Mutations in a nanobody modelled against a DSBA-like thioredoxin domain

The nanobody covered a surface of helices and an adjoining loop on a DSBA-like thioredoxin domain-containing protein from Bacteria candidate phyla. Hydrophobic side chains lay at the centre of this surface, with lysines and arginines around its edge. All structures and outcomes here came from computation, and no affinity was measured.

Target sequence: MEVDSVLDIAVNKVFTIYQKARARDFIDLYFIIKKYKFNLEDLIKKAKIKFDWHIDSIQLGSQFFKAQGVKDFPRMIVKEGRKGWQKFFLDEAKALEKKILN

Starting nanobody sequence: QVQLVESGGGLVQPGGSLRLSCAASGFTLSDSIMSWVRQAPGEGFEWVSSIYPLGDTDDGDSAKGRFTTSRDDAKNTLYLQMSNLQPEDTGVYYCATHSILSSDPDGYSWGQGTQVTVSS

Predicted complex (target, then binder):
Amino acid sequence: MEVDSVLDIAVNKVFTIYQKARARDFIDLYFIIKKYKFNLEDLIKKAKIKFDWHIDSIQLGSQFFKAQGVKDFPRMIVKEGRKGWQKFFLDEAKALEKKILN
Amino acid sequence: QVQLVESGGGLVQPGGSLRLSCAASGFTLSDSIMSWVRQAPGEGFEWVSSIYPLGDTDDGDSAKGRFTTSRDDAKNTLYLQMSNLQPEDTGVYYCATHSILSSDPDGYSWGQGTQVTVSS
């Protein structure tokens, strides 16, 4: 798959998370970012443009924060308690919160 | 089209070793969380191990210390090196994929499996 196509998939997953917090989407986006060395801030900017600014930053931060509590991950694929992706989105939720308060 | 073909199973004596292969096509292994799953006769599925896009692995309790999961990205092939096999390891071994690039909510593809039989 072309890198440009992967970038678009990552942007779409930001919007998917905005709409509904599911463990699989957090896990997928985390690994895409790490493997392809994308920047989440850039992905958010692209998602806002692609989806006609329907993405509110306060709501997106709220959705990222939910990574801590989602439990719908596929037990046959991902070991329970693997926390890299949860911490990643918690940290990003806090970063978004700080930007909004400024 | 995603395809997974397992191979390398067979009959082995207790204490023996086997290396299973899972040849993947239609997707890149390192864009997936790849897993080995097994099913003993008359039993449910048991998670054996996973390898993540960045190459790190997790092992289930049955695999710890005896099995090693790896992949060869150039050949797009997943491996399970099994050692010190025991009769309890008998079963059909499947590779399964979860693409980090897929939006399919039921998003796992499975191979047909390869039979491992550990018996005198």
């Amino acid at each position: 798959m072309e890198v440009d196509s992967v970038l678009d998939i990552a942007v779409n997953k930001v919007f998917t998370i905005y709409q509904k917090a599911r463990a699989r989407d957090f896990i997928d986006l985390y690994f895409i970012i790490k493997k392809y060395k994308f920047n989440l801030e850039d992905l958010i900017k692209k998602a806002k443009i692609k989806f006609d600014w329907h993405i509110d930053s306060i709501q997106l931060g709220s959705q990222f924060f939910k990574a801590q509590g989602v439990k719908d991950f596929p037990r046959m694929i991902v070991k329970e308690g693997r926390k890299g992706w949860q911490k990643f989105f918690l940290d990003e939720a806090k970063a978004l919160e700080k930007k909004i308060l400024n | 089209q995603v395809q997974l073909v397992e191979s390398g199973g067979g009959l082995v004596q207790p204490g023996g070793s086997l290396r299973l292969s899972c040849a993947a096509s239609g997707f890149t292994l390192s864009d997936s969380i790849m897993s080995w799953v097994r099913q003993a006769p008359g039993e449910g599925f048991e998670w054996v191990s996973s390898i993540y896009p960045l190459g790190d692995t997790d092992d289930g309790d049955s695999a710890k210390g005896r099995f090693t999961t790896s992949r060869d990205d150039a050949k797009n092939t997943l491996y399970l090196q099994m050692s010190n096999l025991q009769p309890e390891d008998t079963g059909v071994y499947y590779c399964a994929t979860h693409s980090i690039l897929s939006s399919d909510p039921d998003g796992y593809s499975w191979g047909q499996g390869t039979q491992v039989t550990v018996s005198s």

Residues were numbered sequentially along each chain, not by an antibody scheme. The target's helices presented Asp28, Phe31, Ile32, Lys35 and Tyr36, and its loop presented Met76, Ile77, Lys79 and Arg82. The nanobody met them with its three complementarity-determining regions (CDRs) and part of its framework. Each candidate was made from the current lead, initially the starting design, and compared with it.

Ser30Asn/Ser35Thr, in CDR1, was predicted to be very harmful. Ser30 had made side-chain and backbone hydrogen bonds with target Lys35, and Ser35 had bonded to the backbone of target Met76. The candidate could not be placed reliably on the target. Either larger side chain might have upset a short-range bond, but their effects could not be separated.

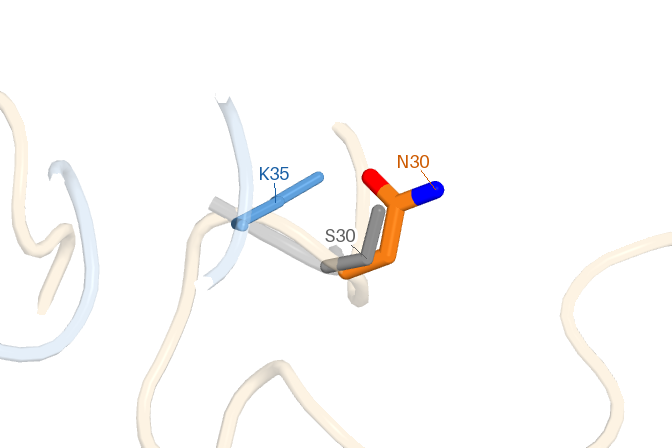
Ser30Asn beside target Lys35, with the old side chain in gray, the new one in orange and the target in blue. Dashes in these pictures mark polar contacts in a single prediction; the description keeps to bonds found in a majority of the models.

With Ser30Leu/Ser50Lys, predicted affinity fell sharply, and no dependable binding mode emerged. Leucine could not supply the side-chain hydrogen bond to target Lys35. In CDR2, Ser50 had bonded to the backbone of target Ile77, where a long, charged lysine may have lacked room. Either mutation could have been responsible.

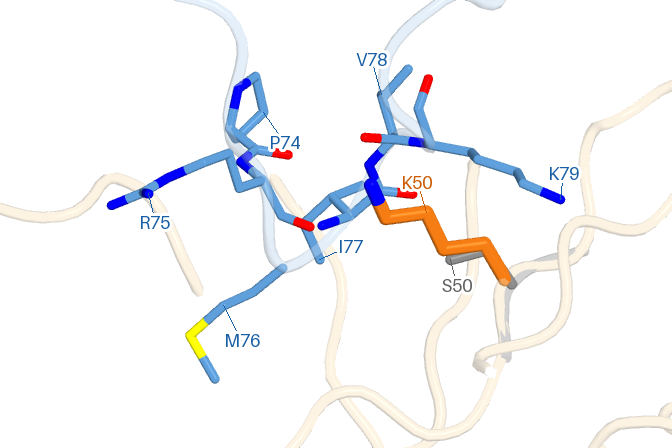
Ser50Lys, superimposed on the earlier design's pose, beside the target loop from Pro74 to Lys79.

Asp31Thr gave a much poorer predicted binder. This CDR1 aspartate had formed a salt bridge with target Lys35 and a hydrogen bond with target Tyr36. With a neutral threonine in its place, the arrangement of the complex became uncertain, suggesting that the carboxylate helped anchor CDR1 to the helix.

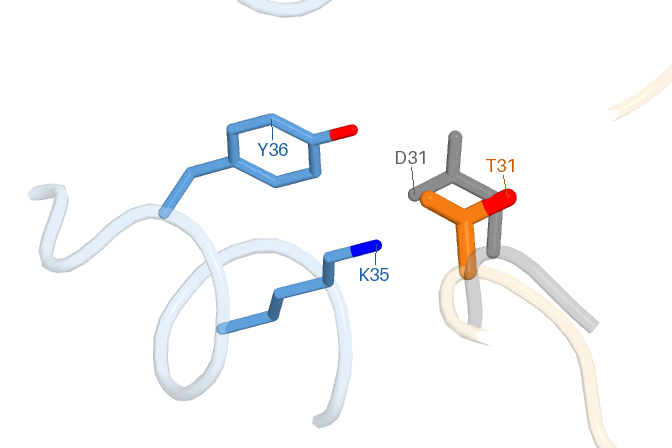
Asp31Thr, superimposed on the earlier design's pose, with target Lys35 and Tyr36.

Asp56Asn, in CDR2, was predicted to be harmful. The salt bridge to target Arg82 gave way to a glancing contact with target Phe31. Binder Trp47 and Leu54 gained packing, but binder Ile33 and Ser50 lost contacts with target Ile77, and binder Asp58 stopped packing against Arg82. Because asparagine is nearly the same shape as aspartate, the missing charge was the likely cause.

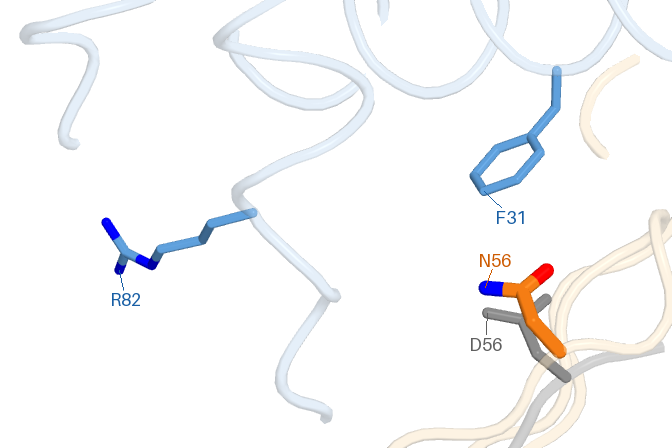
Asp56Asn with target Phe31 and Arg82.

Ser99Asn, in CDR3, raised predicted affinity and became the current lead. The serine had only grazed target Asp28, and the asparagine made no persistent contact with the target. The contacts therefore did not explain the gain, although an effect on the shape of CDR3 was possible.

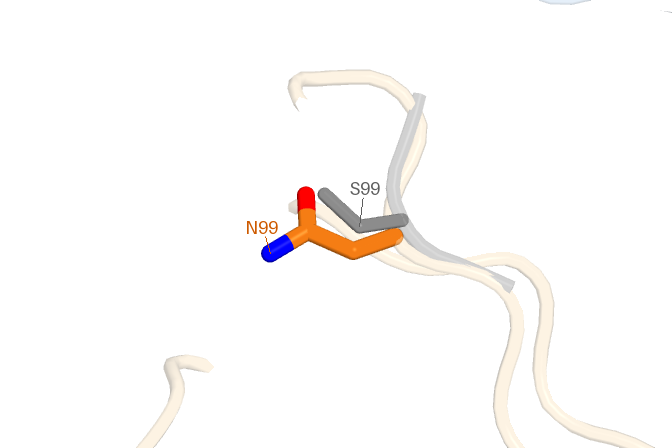
Ser99Asn, with no target residue near enough to be drawn.

Asp31Glu/Pro53Gly was a far poorer predicted binder, with no reliable placement on the target. Glutamate kept the charge that had paired with target Lys35 but held it farther out. Glycine removed the CDR2 proline ring that had rested on target Phe31, and probably loosened the loop. The pair left open whether glutamate alone would have been tolerated.

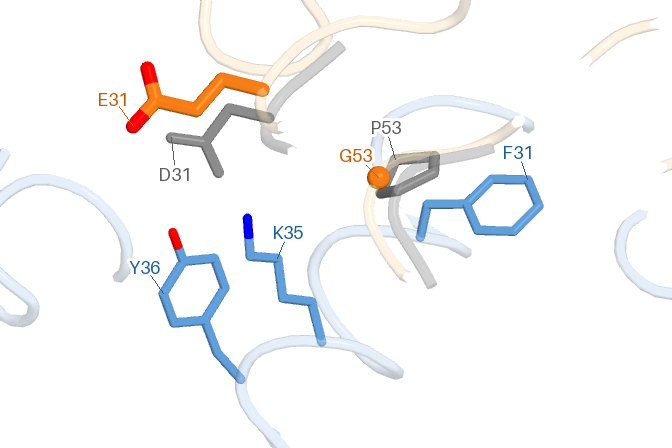
Asp31Glu/Pro53Gly with target Phe31, Lys35 and Tyr36.

Ser103Asp/Tyr108Ile, in CDR3, was predicted to be helpful and was carried forward with Asn99 as the current lead. Position 103 had no lasting target contact before or after. Isoleucine at 108 packed against target Ile77 as tyrosine had, while binder Asp58 lost its packing on target Arg82. An aliphatic side chain may have suited Ile77, or the added negative charge may have complemented the basic rim, but neither mutation was tested alone.

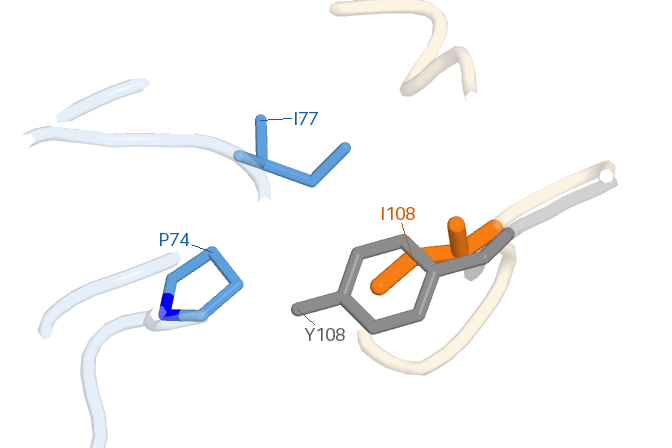
Tyr108Ile with target Pro74 and Ile77.

Predicted affinity fell with Ser30Gln. Glutamine still hydrogen-bonded to target Lys35, but the backbone bond disappeared, as did the salt bridge from neighbouring binder Asp31. The longer side chain apparently disturbed the way CDR1 held this lysine.

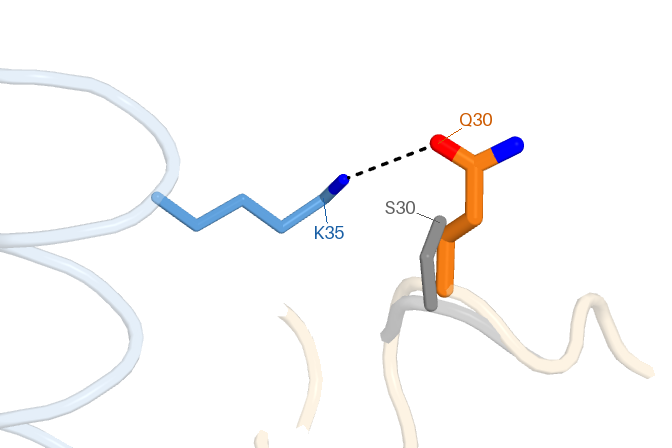
Ser30Gln with target Lys35.

Ile100Pro/Ile108Asp, in CDR3, was predicted to be strongly harmful, and the modelled complex lost its definition. Ile100 had lain against target Asp28, Phe31 and Ile32, and Ile108 against target Ile77. Proline would have constrained the backbone and covered less surface, while aspartate would have put a charge against a hydrophobic partner. Both were plausible causes.

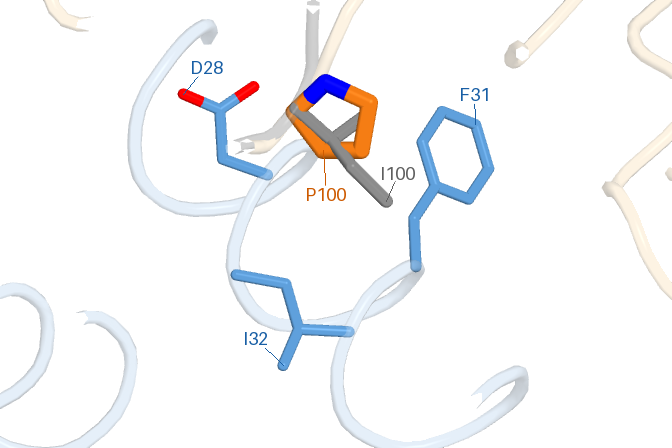
Ile100Pro with target Asp28, Phe31 and Ile32.

Tyr52Gln, in CDR2, lowered predicted affinity greatly. Tyrosine had packed against target Phe31 and Arg82 and hydrogen-bonded to the backbone of target Lys79, whereas glutamine kept only the Phe31 contact. Binder Asp56 and Asp58 lost their salt bridges to Arg82, and binder Ser102 lost its bond to target Lys13. New contacts from binder Ser35, Asp104 and Ile108 did not compensate. The tyrosine seemed to hold Arg82 within reach of the aspartates.

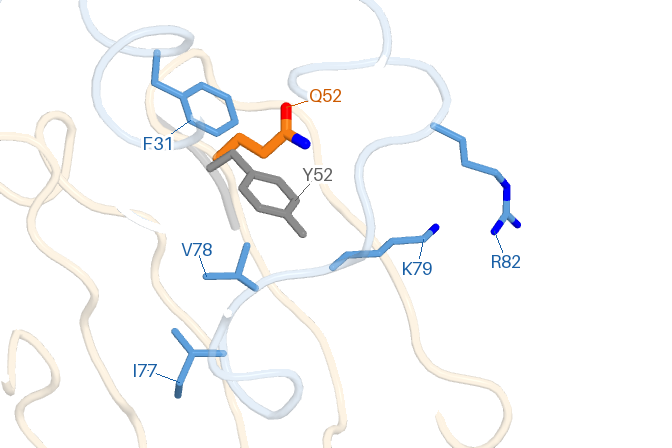
Tyr52Gln with target Phe31, Lys79, Arg82 and nearby loop residues.

Ile33Phe/Asp56Ala produced a much poorer predicted binder. In CDR1, phenylalanine kept the isoleucine's contacts with target Phe31 and Ile77 and also reached target Ile27 and Val78, while binder Leu54 gained packing on Phe31. Alanine, however, gave up the salt bridge to target Arg82. That loss was consistent with the Asp56Asn result, though the bulkier ring may also have contributed. Broader packing did not guarantee a better prediction.

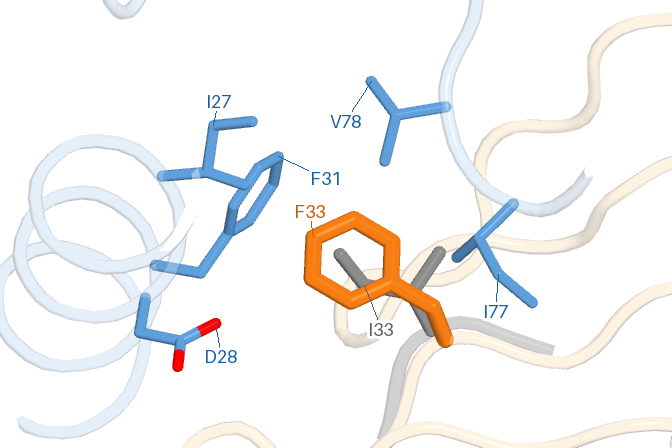
Ile33Phe with target Ile27, Phe31, Ile77 and Val78.

For Ser30Thr/Tyr52Phe, the fall in predicted affinity was large. Threonine preserved the serine's hydrogen bonding with target Lys35. Phenylalanine still touched target Phe31 but neither packed on target Arg82 nor bonded to the target Lys79 backbone. The binder also lost the Asp58 salt bridge and some packing by Ile33 and Ser35. These changes pointed to the missing tyrosine hydroxyl, although a cost from threonine could not be excluded.

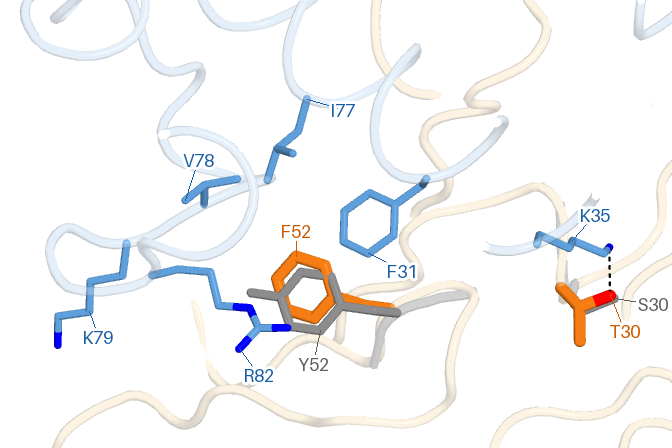
Ser30Thr/Tyr52Phe with target Phe31, Lys35, Lys79 and Arg82.

Asp59Glu, in CDR2, was predicted to be harmless, with no clear gain, and was not retained. Either acid only brushed target Lys79, so extra length probably mattered little at this peripheral position.

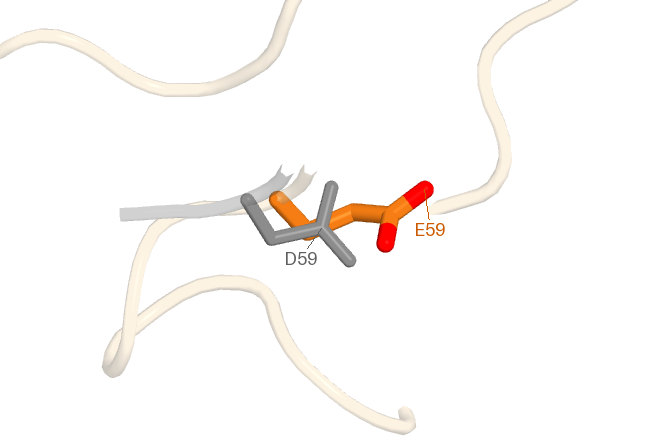
Asp59Glu, with no target residue within drawing range.

His98Tyr/Ile100Pro, in CDR3, was a far poorer predicted binder and had no well-defined position on the target. His98 had hydrogen-bonded to target Asp28 and packed against it and target Ile77, in a space that tyrosine may have overfilled. Proline again replaced the isoleucine lying on target Phe31 and Ile32. Its presence in another greatly weakened prediction made it a suspect, though it was never tested alone.

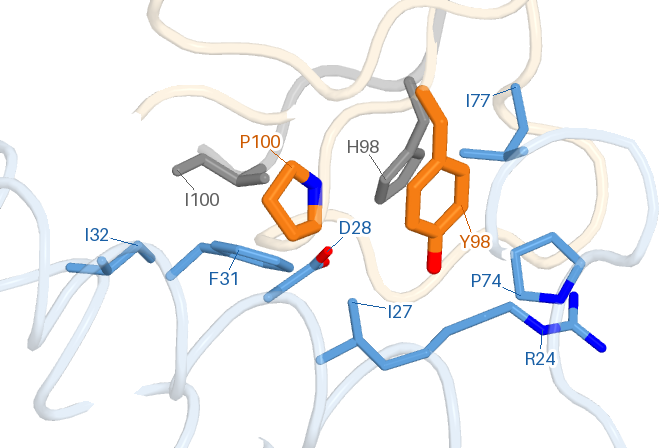
His98Tyr/Ile100Pro, superimposed on the earlier design's pose, with target residues including Asp28, Phe31, Ile32 and Ile77.

Predicted affinity dropped steeply with Asp31Gln/Ala96Trp, and no trustworthy complex was obtained. Glutamine lacked the charge that had engaged target Lys35. At the base of CDR3, Ala96 had made only marginal contact with target Ile77, and tryptophan may have been too bulky there. The Asp31Thr result suggested that losing the aspartate could have been enough.

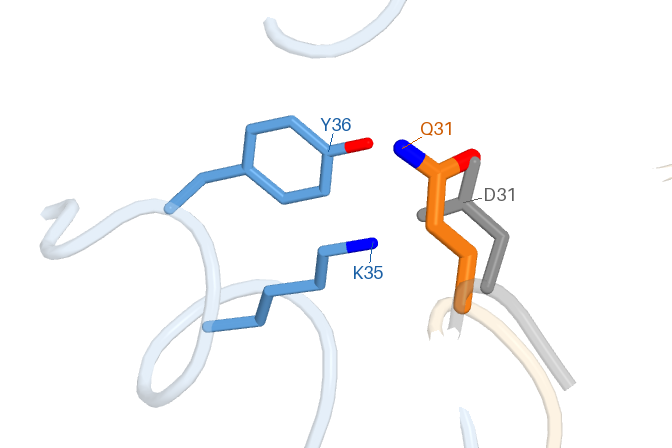
Asp31Gln, superimposed on the earlier design's pose, beside target Lys35 and Tyr36.

Tyr52His/Pro53Asn was predicted to be highly harmful, leaving the binding mode unresolved. Both original CDR2 residues had rested on target Phe31. Histidine was probably too short to reproduce the tyrosine's bond to the target Lys79 backbone, and asparagine offered a polar group in place of a rigid, nonpolar ring. Their individual costs remained unknown.

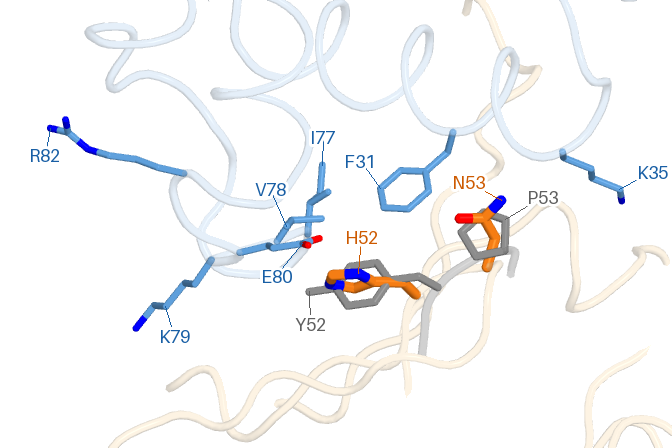
Tyr52His/Pro53Asn with target residues including Phe31, Lys35, Lys79 and Arg82.

Asp106Ser, in CDR3, left predicted affinity essentially unchanged, and the current lead stood. A faint contact with target Arg24 vanished, along with the backbone hydrogen bond between binder Ser102 and target Lys13. Neither appeared to contribute much.

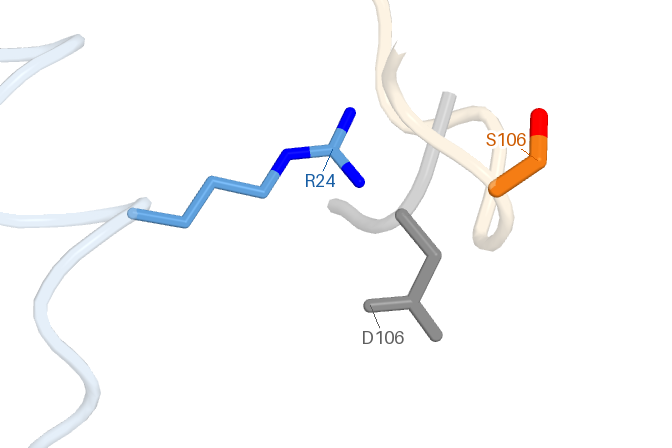
Asp106Ser with target Arg24.

Pro53Leu made the nanobody a much poorer predicted binder. Leucine kept the contact with target Phe31 and added one with target Lys35, but binder Leu54 lost its packing on target Lys34. Backbone bonds also rearranged: binder Ser102 and Asp104 engaged target Arg24, while the Ser102 bond to target Lys13 and the Pro105 bond to Arg24 broke. Binder Ser35 gained a bond to the target Ile77 backbone. These scattered shifts suggested that proline's compact, rigid shape helped seat the nanobody.

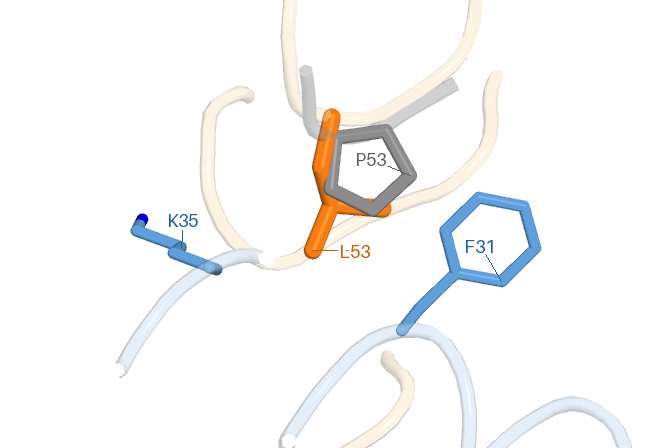
Pro53Leu with target Phe31 and Lys35.

Asp31Trp was predicted to be harmful. Tryptophan packed against target Met1 instead of engaging target Lys35 and Tyr36, and binder Ser30 lost its hydrogen bonds to Lys35. The new packing may explain why the penalty was smaller than with threonine, but it did not make up for the lost polar network.

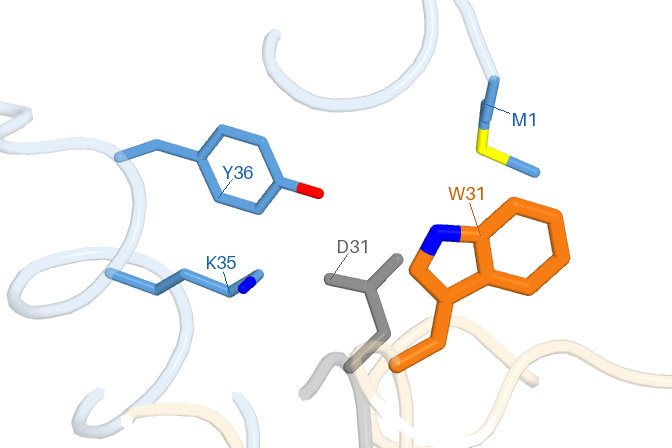
Asp31Trp with target Met1, Lys35 and Tyr36.

The best design overall carried Ser99Asn/Ser103Asp/Tyr108Ile. It was a far better predicted binder than the starting nanobody, and its interface was modelled with moderate confidence.

Final nanobody sequence: QVQLVESGGGLVQPGGSLRLSCAASGFTLSDSIMSWVRQAPGEGFEWVSSIYPLGDTDDGDSAKGRFTTSRDDAKNTLYLQMSNLQPEDTGVYYCATHNILSDDPDGISWGQGTQVTVSS

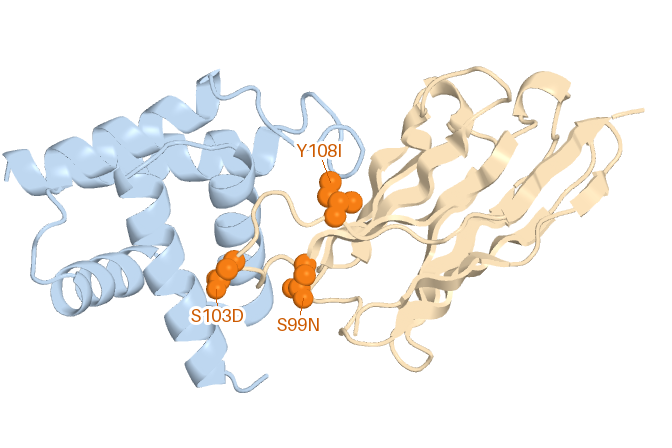
The final complex, with the target in pale blue, the nanobody in pale orange and the side chains that differ from the start as orange spheres.

The predictions favored a binder that covered the target's hydrophobic centre and paired acids with its basic rim. In CDR1, they favored Asp31 and a small hydroxyl-bearing residue at 30 to hold target Lys35. In CDR2, they favored Tyr52 bridging target Phe31, Lys79 and Arg82, a compact proline at 53, and a negative charge at 56, with Asp58 also pairing with Arg82. Binder Ile33, Ile100 and Ile108 supplied aliphatic packing on target Phe31, Ile32 and Ile77, while binder Ser35, Ser50 and His98 supplied hydrogen bonds, although none of these was mutated alone. Framework Val37, Phe45 and Trp47 covered target Met76 and went untested.

The predicted gains all came from CDR3 mutations that added no direct contact, and the peripheral positions 59 and 106 tolerated the mutations tried. The predictions argued against neutralizing Asp31 or Asp56, replacing Tyr52 or Pro53, and lengthening the side chain at 30, and less directly against proline at 100. Extra hydrophobic contact was not favored when it cost the polar interactions with target Lys35 or Arg82.